Interviewer: Which surface of the target does this binder cover?

Designer: The target is an endonuclease from Alphaproteobacteria. The binder, a nanobody, covers a strand with exposed backbone and the nearby helices, which offer both charged and hydrophobic side chains. Every structure and outcome here is a computed prediction, untested by experiment.

Interviewer: The target sequence is: MHADFQPCTYIMASARNGTLYTGVTSHLIQRVCQHRDGMFGGFTRRYGVKRLVWFELAGTMHGAITREKRIKNWQRKWKIELIEAANPDWRDLAEELGLPQLET

The starting nanobody is: EVKLVESGGGLVQPGGSLRLSCAASGFTVSKALVGWYRQTPGKQRDLVADILSSAPTYYGDSVKGRFTISRDNTKNTVYLQMNSLKPEDTAVYYCARNSGTLENGFGYWGQGTQVTVSS

Predicted starting complex, target first:
């Protein structure tokens, strides 16, 4: 059961060890759908950044934004360590949220 | 099974010190993002400090310079050394790890340990 409002920090990837995008949202499923549809131009659309590889629910948007800013400033190796700690296979976690599997 | 057990809380006078321990099982603390959070009645949980492998440690502004997070990999335990304690540090302190899965979308949390700073 998902709450109507879910402050959340997340990381999208193009592939295993691929291009990474860190974001924040109050509606994770909707935001992942928007990334998958290419609704955001530029970087994520250009590099096919559509796989949800990590997320963390927060109690407030302030907490989620704070986490997001910290992760954006991390070295790439630390972002990879964060992802692989809970998702060593870089699975698309959106499938566990009920979204269909991405086309290969 | 992922499990976190906090200990070390108690009653202390202002200016005093406590060391909290978070004993972890079911995962390796050196390969996870583990954080200390605190909560007062009627308020949301605040991130106090966290530690991940070689990434820079984080401290909330209200505790920076007074609290130190560390870990002992041989005991699979994360610590919070709290110095110069103030009454506003009174809270239940929780140790937590990000889950990254729907089973525990809010993360894995311990039961909490009470810290009370009072004269």
């Amino acid at each position: 059961m998902h709450a109507d409002f879910q402050p959340c920090t997340y990381i999208m990837a193009s592939a295993r060890n691929g291009t990474l995008y860190t974001g924040v949202t109050s509606h994770l499923i909707q935001r992942v759908c928007q990334h998958r549809d290419g609704m955001f131009g530029g970087f994520t659309r250009r590099y096919g950044v559509k796989r949800l590889v990590w997320f963390e629910l927060a109690g407030t948007m302030h907490g989620a934004i704070t986490r997001e800013k910290r992760i954006k400033n991390w070295q790439r190796k630390w972002k990879i360590e964060l992802i692989e700690a809970a998702n060593p296979d870089w699975r698309d976690l959106a499938e566990e949220l009920g979204l269909p599997q991405l086309e290969t | 099974e992922v499990k976190l057990v906090e200990s070390g809380g108690g009653l202390v006078q202002p200016g005093g010190s406590l060391r909290l321990s978070c004993a972890a099982s079911g995962f390796t603390v050196s390969k996870a993002l583990v954080g200390w959070y605190r909560q007062t009645p009627g308020k949301q949980r605040d991130l106090v400090a966290d530690i991940l492998s070689s990434a820079p440690t984080y401290y909330g502004d209200s505790v920076k310079g007074r609290f130190t997070i560390s870990r002992d990999n041989t005991k699979n335990t994360v610590y919070l050394q709290m110095n110069s304690l103030k009454p506003e540090d009174t809270a239940v302190y929780y140790c937590a790890r990000n889950s990254g899965t729907l089973e525990n979308g809010f993360g894995y949390w311990g039961q909490g340990t009470q810290v009370t700073v009072s004269s």

Numbering each chain sequentially, without an antibody scheme, where do they meet?

Designer: The binder's CDR2 loop lies against target Trp74 and Trp78, and its Asp50 forms salt bridges with target Arg67 and Arg70. In CDR1, Leu33 rests on target Leu82. CDR3 follows the target strand around Phe55, and framework Gln44 reaches target Gly59.

Interviewer: What comes of swapping the binder's threonine 101 to serine and phenylalanine 106 to glycine, both in CDR3?

Designer: Predicted affinity is higher, so this mutant becomes the parent sequence, the basis for further swaps and comparisons. Position 106 gives up its packing on target Leu57, but Ser101 pairs backbones with target Phe55, which threonine only grazes. Binder Arg97 also gains a hydrogen bond to the backbone of target Ala85.

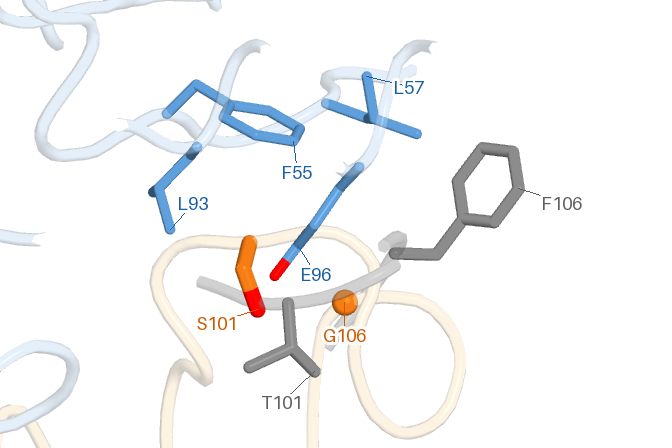
Threonine 101 to serine and phenylalanine 106 to glycine near target Phe55 and Leu57, with old side chains gray, new ones orange and target residues blue. The close-ups each come from a single predicted structure, whose polar contacts are dashed; some don't hold up in repeat predictions, and the text doesn't count them.

Interviewer: And serine 54 to threonine in CDR2, with glycine 100 to asparagine in CDR3?

Designer: The pair is predicted to be beneficial and joins the parent sequence. Thr54 keeps the hydrogen bond to target Trp78. Asn100 still bonds to the backbone of target Phe55 and adds packing on target Trp54 and Leu93, which may outweigh the loss of binder Arg97's bond.

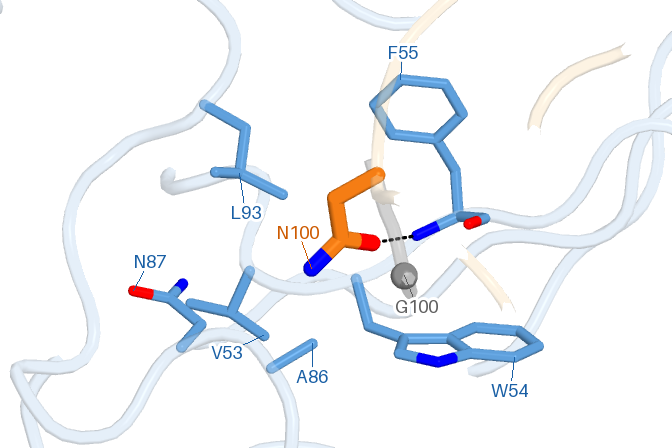
Glycine 100 to asparagine, with target Trp54, Phe55 and Leu93.

Interviewer: How about serine 53 to glycine with leucine 102 to isoleucine?

Designer: Together they are predicted to be neutral, and the parent sequence stays. Ser53's hydrogen bond to target Glu81 goes, perhaps offset by new bonds from binder Thr54's backbone to target Trp78 and Glu81. In CDR3, isoleucine covers the same hydrophobic patch as leucine: target Phe55, Leu57 and Leu97.

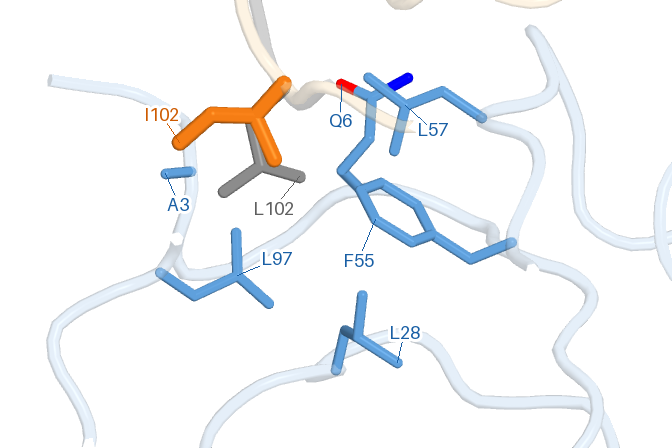
Leucine 102 to isoleucine, with target Phe55, Leu57 and Leu97.

Interviewer: Serine 101 to methionine and leucine 102 to threonine?

Designer: This mutant is predicted to bind far worse. Thr102 has no stable hold on that patch, probably being too short and polar, and Met101 only brushes target Leu57. Binder Asn98 also loses its bond to the backbone of target Phe55.

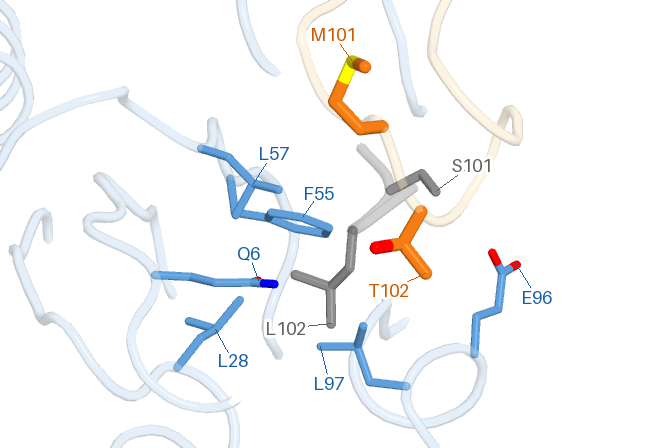
Serine 101 to methionine and leucine 102 to threonine, near target Phe55 and Leu57.

Interviewer: What about asparagine 98 to aspartate with serine 101 to tyrosine?

Designer: Predicted affinity is much lower. No reliable binding arrangement emerges, so contacts cannot explain it. Aspartate does lack the amide with which Asn98 can donate a hydrogen bond to the target backbone, but the bulky tyrosine may matter too.

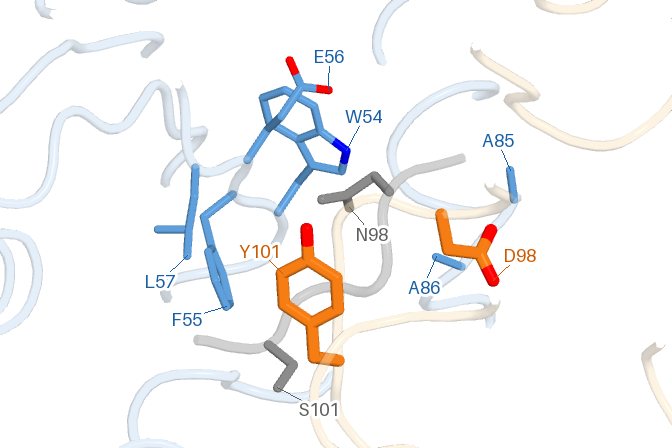
Asparagine 98 to aspartate and serine 101 to tyrosine, near target Phe55 and Glu56.

Interviewer: Suppose serine 101 to methionine comes with glycine 105 to isoleucine.

Designer: That is predicted to be deleterious. Met101 stays on the fringe, Ile105 packs against target Leu57 where glycine hardly reaches, and binder Asn98 gains a bond to target Trp54. These contacts leave the decline unexplained.

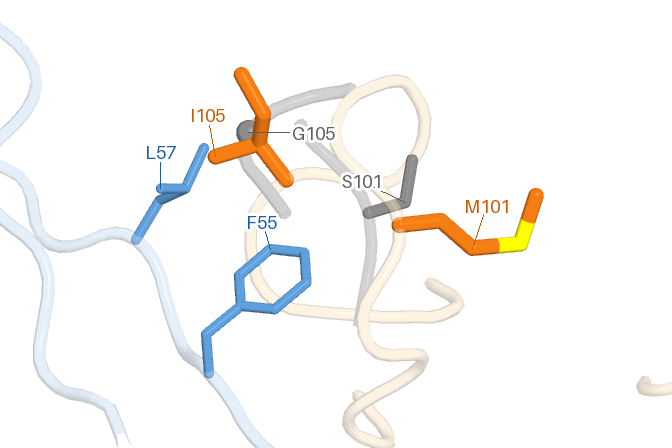
Serine 101 to methionine and glycine 105 to isoleucine, beside target Phe55 and Leu57.

Interviewer: And leucine 33 to isoleucine in CDR1, with serine 101 to leucine?

Designer: Binding is predicted to be far worse. Ile33 still meets target Leu82 and Leu101 makes little contact, but the nanobody shifts. Binder Thr54 trades its bond to target Trp78 for bonds to target Glu81, and binder Asn98 loses its bond to the strand. Either swap could cause the movement.

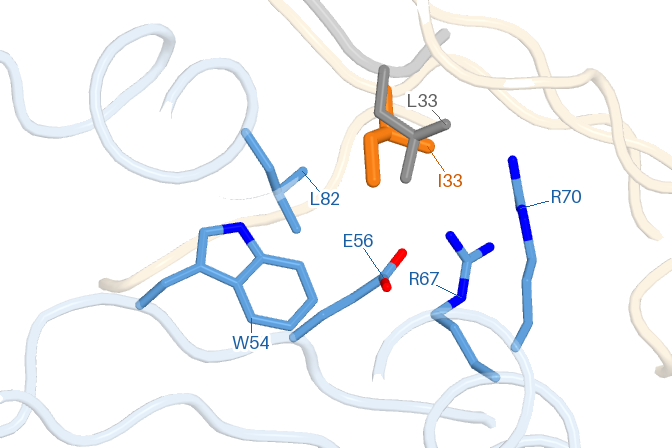
Leucine 33 to isoleucine, with target Arg67 and Leu82.

Interviewer: Within CDR2, what do threonine 54 to serine and alanine 55 to phenylalanine do?

Designer: Predicted affinity is lower. Ser54 bonds to target Glu81 instead of Trp78, and the phenylalanine touches the same two target tryptophans as alanine. Binder Leu52 loses target Trp74 and binder Tyr58 loses target Thr66, suggesting a less snug loop.

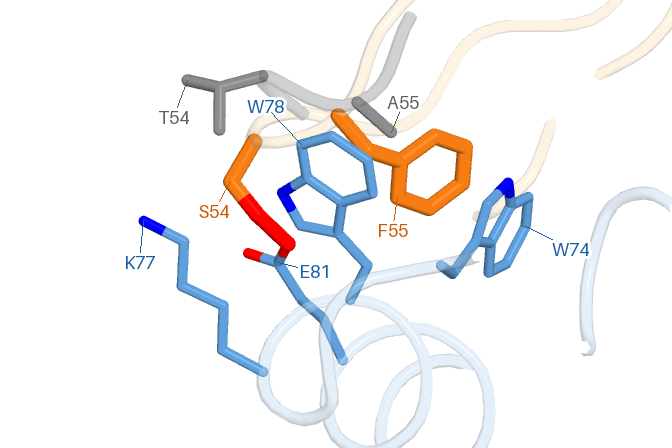
Threonine 54 to serine and alanine 55 to phenylalanine, near target Trp74, Trp78 and Glu81.

Interviewer: Threonine 54 to valine, with serine 101 to threonine?

Designer: The mutant is predicted to bind worse. Valine has threonine's shape without its hydroxyl, so the hydrogen bond to target Trp78 gives way to simple packing. That is a plausible cause, since position 101 remains marginal, though the swaps are not separated.

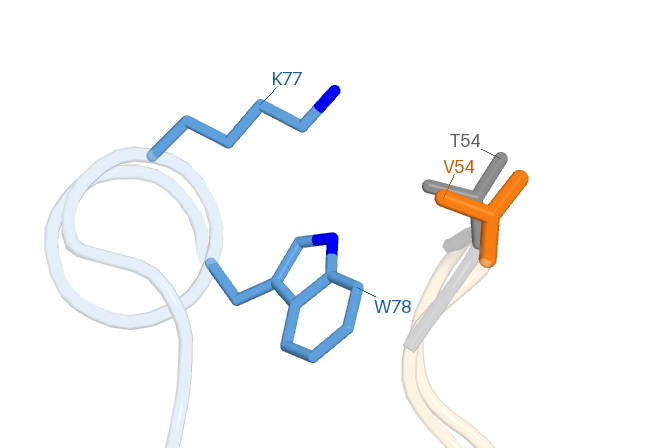
Threonine 54 to valine, beside target Lys77 and Trp78.

Interviewer: How do leucine 33 to tryptophan and tyrosine 58 to glutamate fare?

Designer: They are predicted to be strongly deleterious. Trp33 keeps target Leu82 and adds target Arg67, while Glu58 in CDR2 loses target Thr66 but forms a salt bridge with target Arg70. The contacts don't account for so large a drop, though crowding or the cost of stripping water from a charge might.

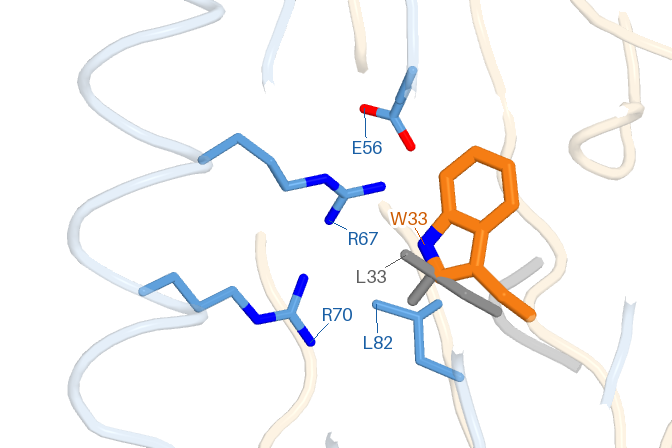
Leucine 33 to tryptophan, with target Arg67 and Leu82.

Interviewer: And alanine 55 to methionine with glycine 106 to tyrosine?

Designer: Predicted affinity is far lower. Met55 retains alanine's partners, target Trp74 and Trp78, and Tyr106 spreads over target Leu57, Ala58 and Gly59, while binder Tyr58 leaves target Thr66. Despite the added contact, one or both loops may sit better with a small residue.

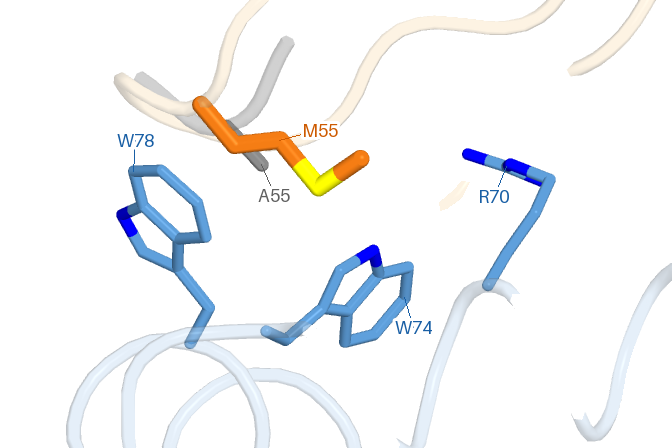
Alanine 55 to methionine, beside target Trp74 and Trp78.

Interviewer: What about serine 53 to glycine with asparagine 98 to glutamine?

Designer: This mutant is predicted to bind better and becomes the parent sequence. Gln98, one carbon longer, keeps the bond to target Phe55's backbone, adds one to target Trp54, and packs on target Trp54 and Glu56. Gly53 gives up its bond to target Glu81, but binder Thr54 now holds that glutamate through backbone and side chain. Since Gly53 also appears in a neutral pair, glutamine may contribute more, but that is an inference.

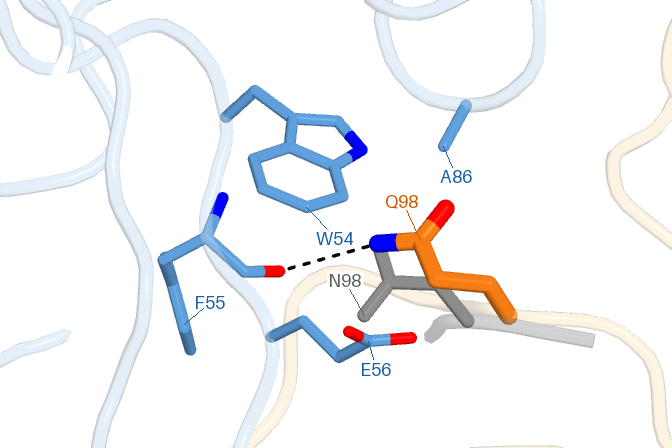
Asparagine 98 to glutamine, with target Trp54, Phe55 and Glu56.

Interviewer: Leucine 52 to asparagine and asparagine 100 to valine?

Designer: Predicted affinity is much lower. In CDR2, Asn52 keeps target Leu82 but loses target Trp74 and Glu81. Val100 finds packing yet drops the bond to target Phe55's backbone, and binder Gln98 loses its bond to target Trp54. Polar and hydrophobic groups seem to be misplaced.

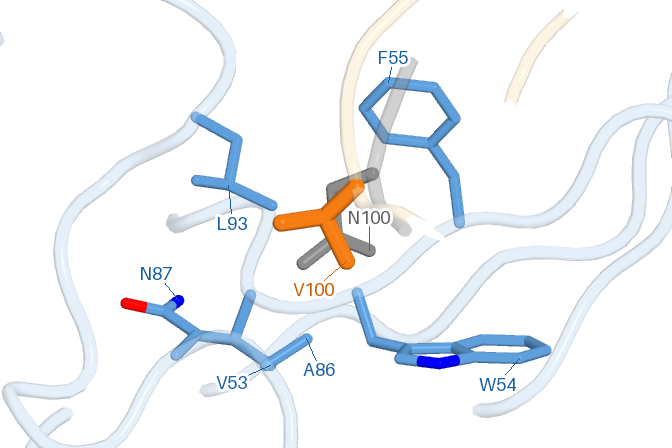
Asparagine 100 to valine, with target Trp54, Phe55 and Leu93.

Interviewer: How about lysine 31 to valine in CDR1, with serine 101 to asparagine?

Designer: Predicted affinity is essentially unchanged, so the parent sequence stands. Before and after, position 31 only skims target Ala85, and position 101 target Phe55 and Leu57, which probably leaves little to gain or lose.

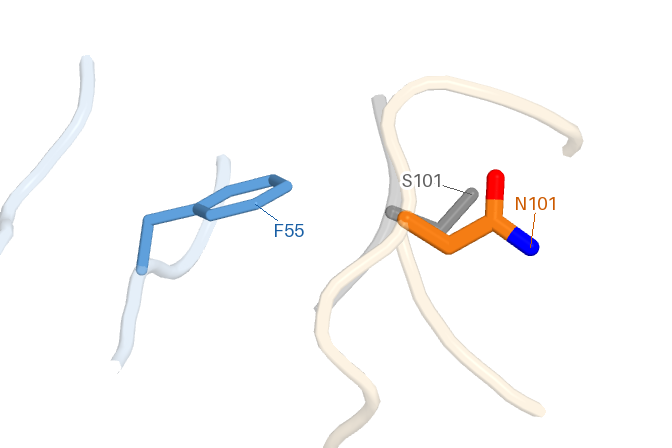
Serine 101 to asparagine, beside target Phe55.

Interviewer: And asparagine 100 to threonine with glycine 106 to arginine?

Designer: These swaps are predicted to be highly deleterious. Thr100 still touches target Phe55 but loses target Leu93, and neither it nor binder Gln98 now bonds to the strand's backbone. Arg106 finds no lasting partner to compensate.

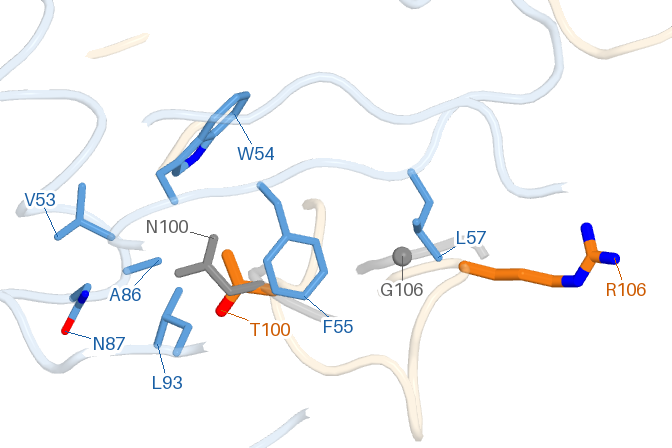
Asparagine 100 to threonine and glycine 106 to arginine, near target Phe55, Leu57 and Leu93.

Interviewer: What happens with glutamine 98 to asparagine and glycine 106 to phenylalanine?

Designer: Restoring these starting residues gives far lower predicted affinity. Asn98 rests on target Trp54 without glutamine's hydrogen bonds. Phe106 packs on target Leu57 and Ala58, and binder Gly105 pairs backbones with that leucine, but these gains apparently fall short.

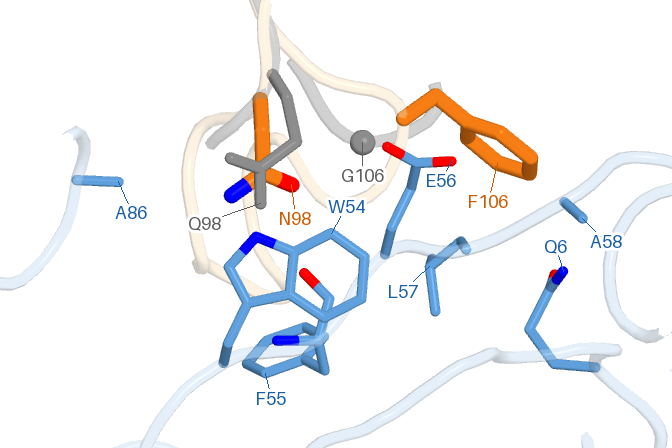
Glutamine 98 to asparagine and glycine 106 to phenylalanine, near target Trp54 and Leu57.

Interviewer: Threonine 54 to lysine, with glutamine 98 to proline?

Designer: The mutant is predicted to bind much worse. Lys54 loses the bonds to target Trp78 and Glu81. Pro98 touches target Trp54 but has no hydrogen bond donor for it or for the strand. Both loops thus lose polar anchors, which likely explains the drop.

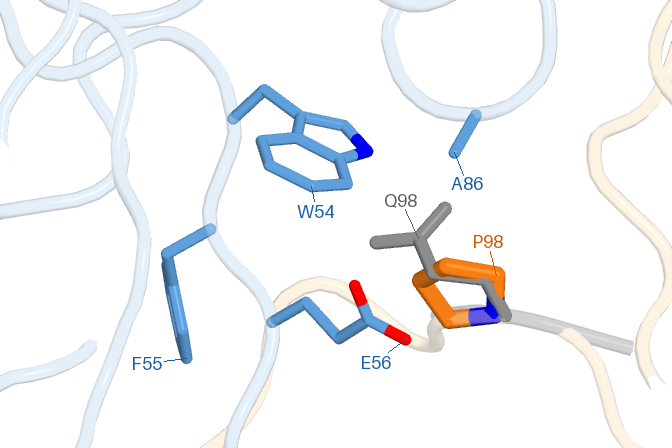
Glutamine 98 to proline, with target Trp54 and Phe55.

Interviewer: What if leucine 33 to isoleucine accompanies leucine 102 to threonine?

Designer: Predicted affinity is far lower. Ile33 scarcely reaches target Leu82, and Thr102 meets target Phe55 and Leu57 but misses Leu97. Each swap also occurs in another poorly faring mutant, which hints that both leucines matter without isolating either.

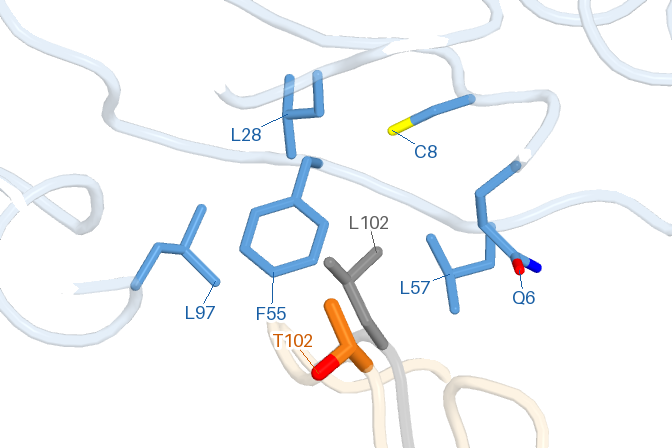
Leucine 102 to threonine, with target Phe55, Leu57 and Leu97.

Interviewer: And leucine 33 to aspartate with glycine 53 to tyrosine?

Designer: That pair is predicted to be severely deleterious. The nanobody cannot be placed with confidence, so its new contacts are unknown. A charge facing target Leu82, or a large ring beside target Glu81, could plausibly disturb the fit.

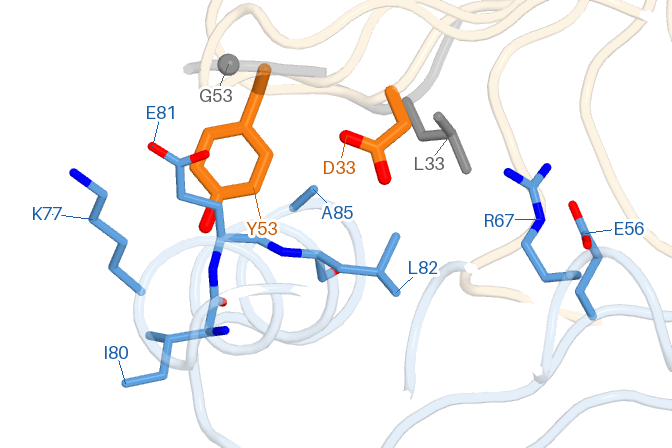
Leucine 33 to aspartate and glycine 53 to tyrosine, laid onto the parent sequence's pose near target Glu81 and Leu82.

Interviewer: Which design comes out best overall?

Designer: The one carrying serine 53 to glycine, serine 54 to threonine, asparagine 98 to glutamine, glycine 100 to asparagine, threonine 101 to serine and phenylalanine 106 to glycine. It is predicted to bind far better than the start, with a confidently modelled interface.

Its sequence is: EVKLVESGGGLVQPGGSLRLSCAASGFTVSKALVGWYRQTPGKQRDLVADILGTAPTYYGDSVKGRFTISRDNTKNTVYLQMNSLKPEDTAVYYCARQSNSLENGGGYWGQGTQVTVSS

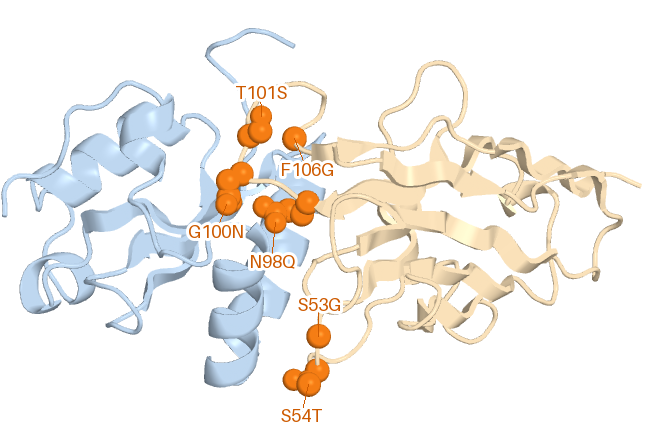
The whole final complex, with the target pale blue, the binder pale orange and side chains that differ from the start as orange spheres.

Interviewer: So what does this target want from a binder?

Designer: The swaps all come in pairs, so preferences at single positions are inferred. Along the strand, the predictions favor amides at binder Gln98 and Asn100, both bonding to target Phe55's backbone, with glutamine also reaching target Trp54. Binder position 102 suits leucine or isoleucine, covering target Phe55, Leu57 and Leu97.

On the helices, they favor binder Leu33 and Leu52 against target Leu82, Thr54 bonding to target Trp78 and Glu81, and a small Ala55 against the target's tryptophans. Binder Tyr58 rests on target Arg70. Binder Asp50's salt bridges and Pro56's packing on target Trp78 persist, though no mutant tests them.

The predictions argue against bulk at binder positions 55 and 106, polar replacements for the interface leucines, and swaps that cost hydrogen bonds at 54, 98 or 100. They favor keeping those bonds and hydrophobic fits intact over simply touching more of the target.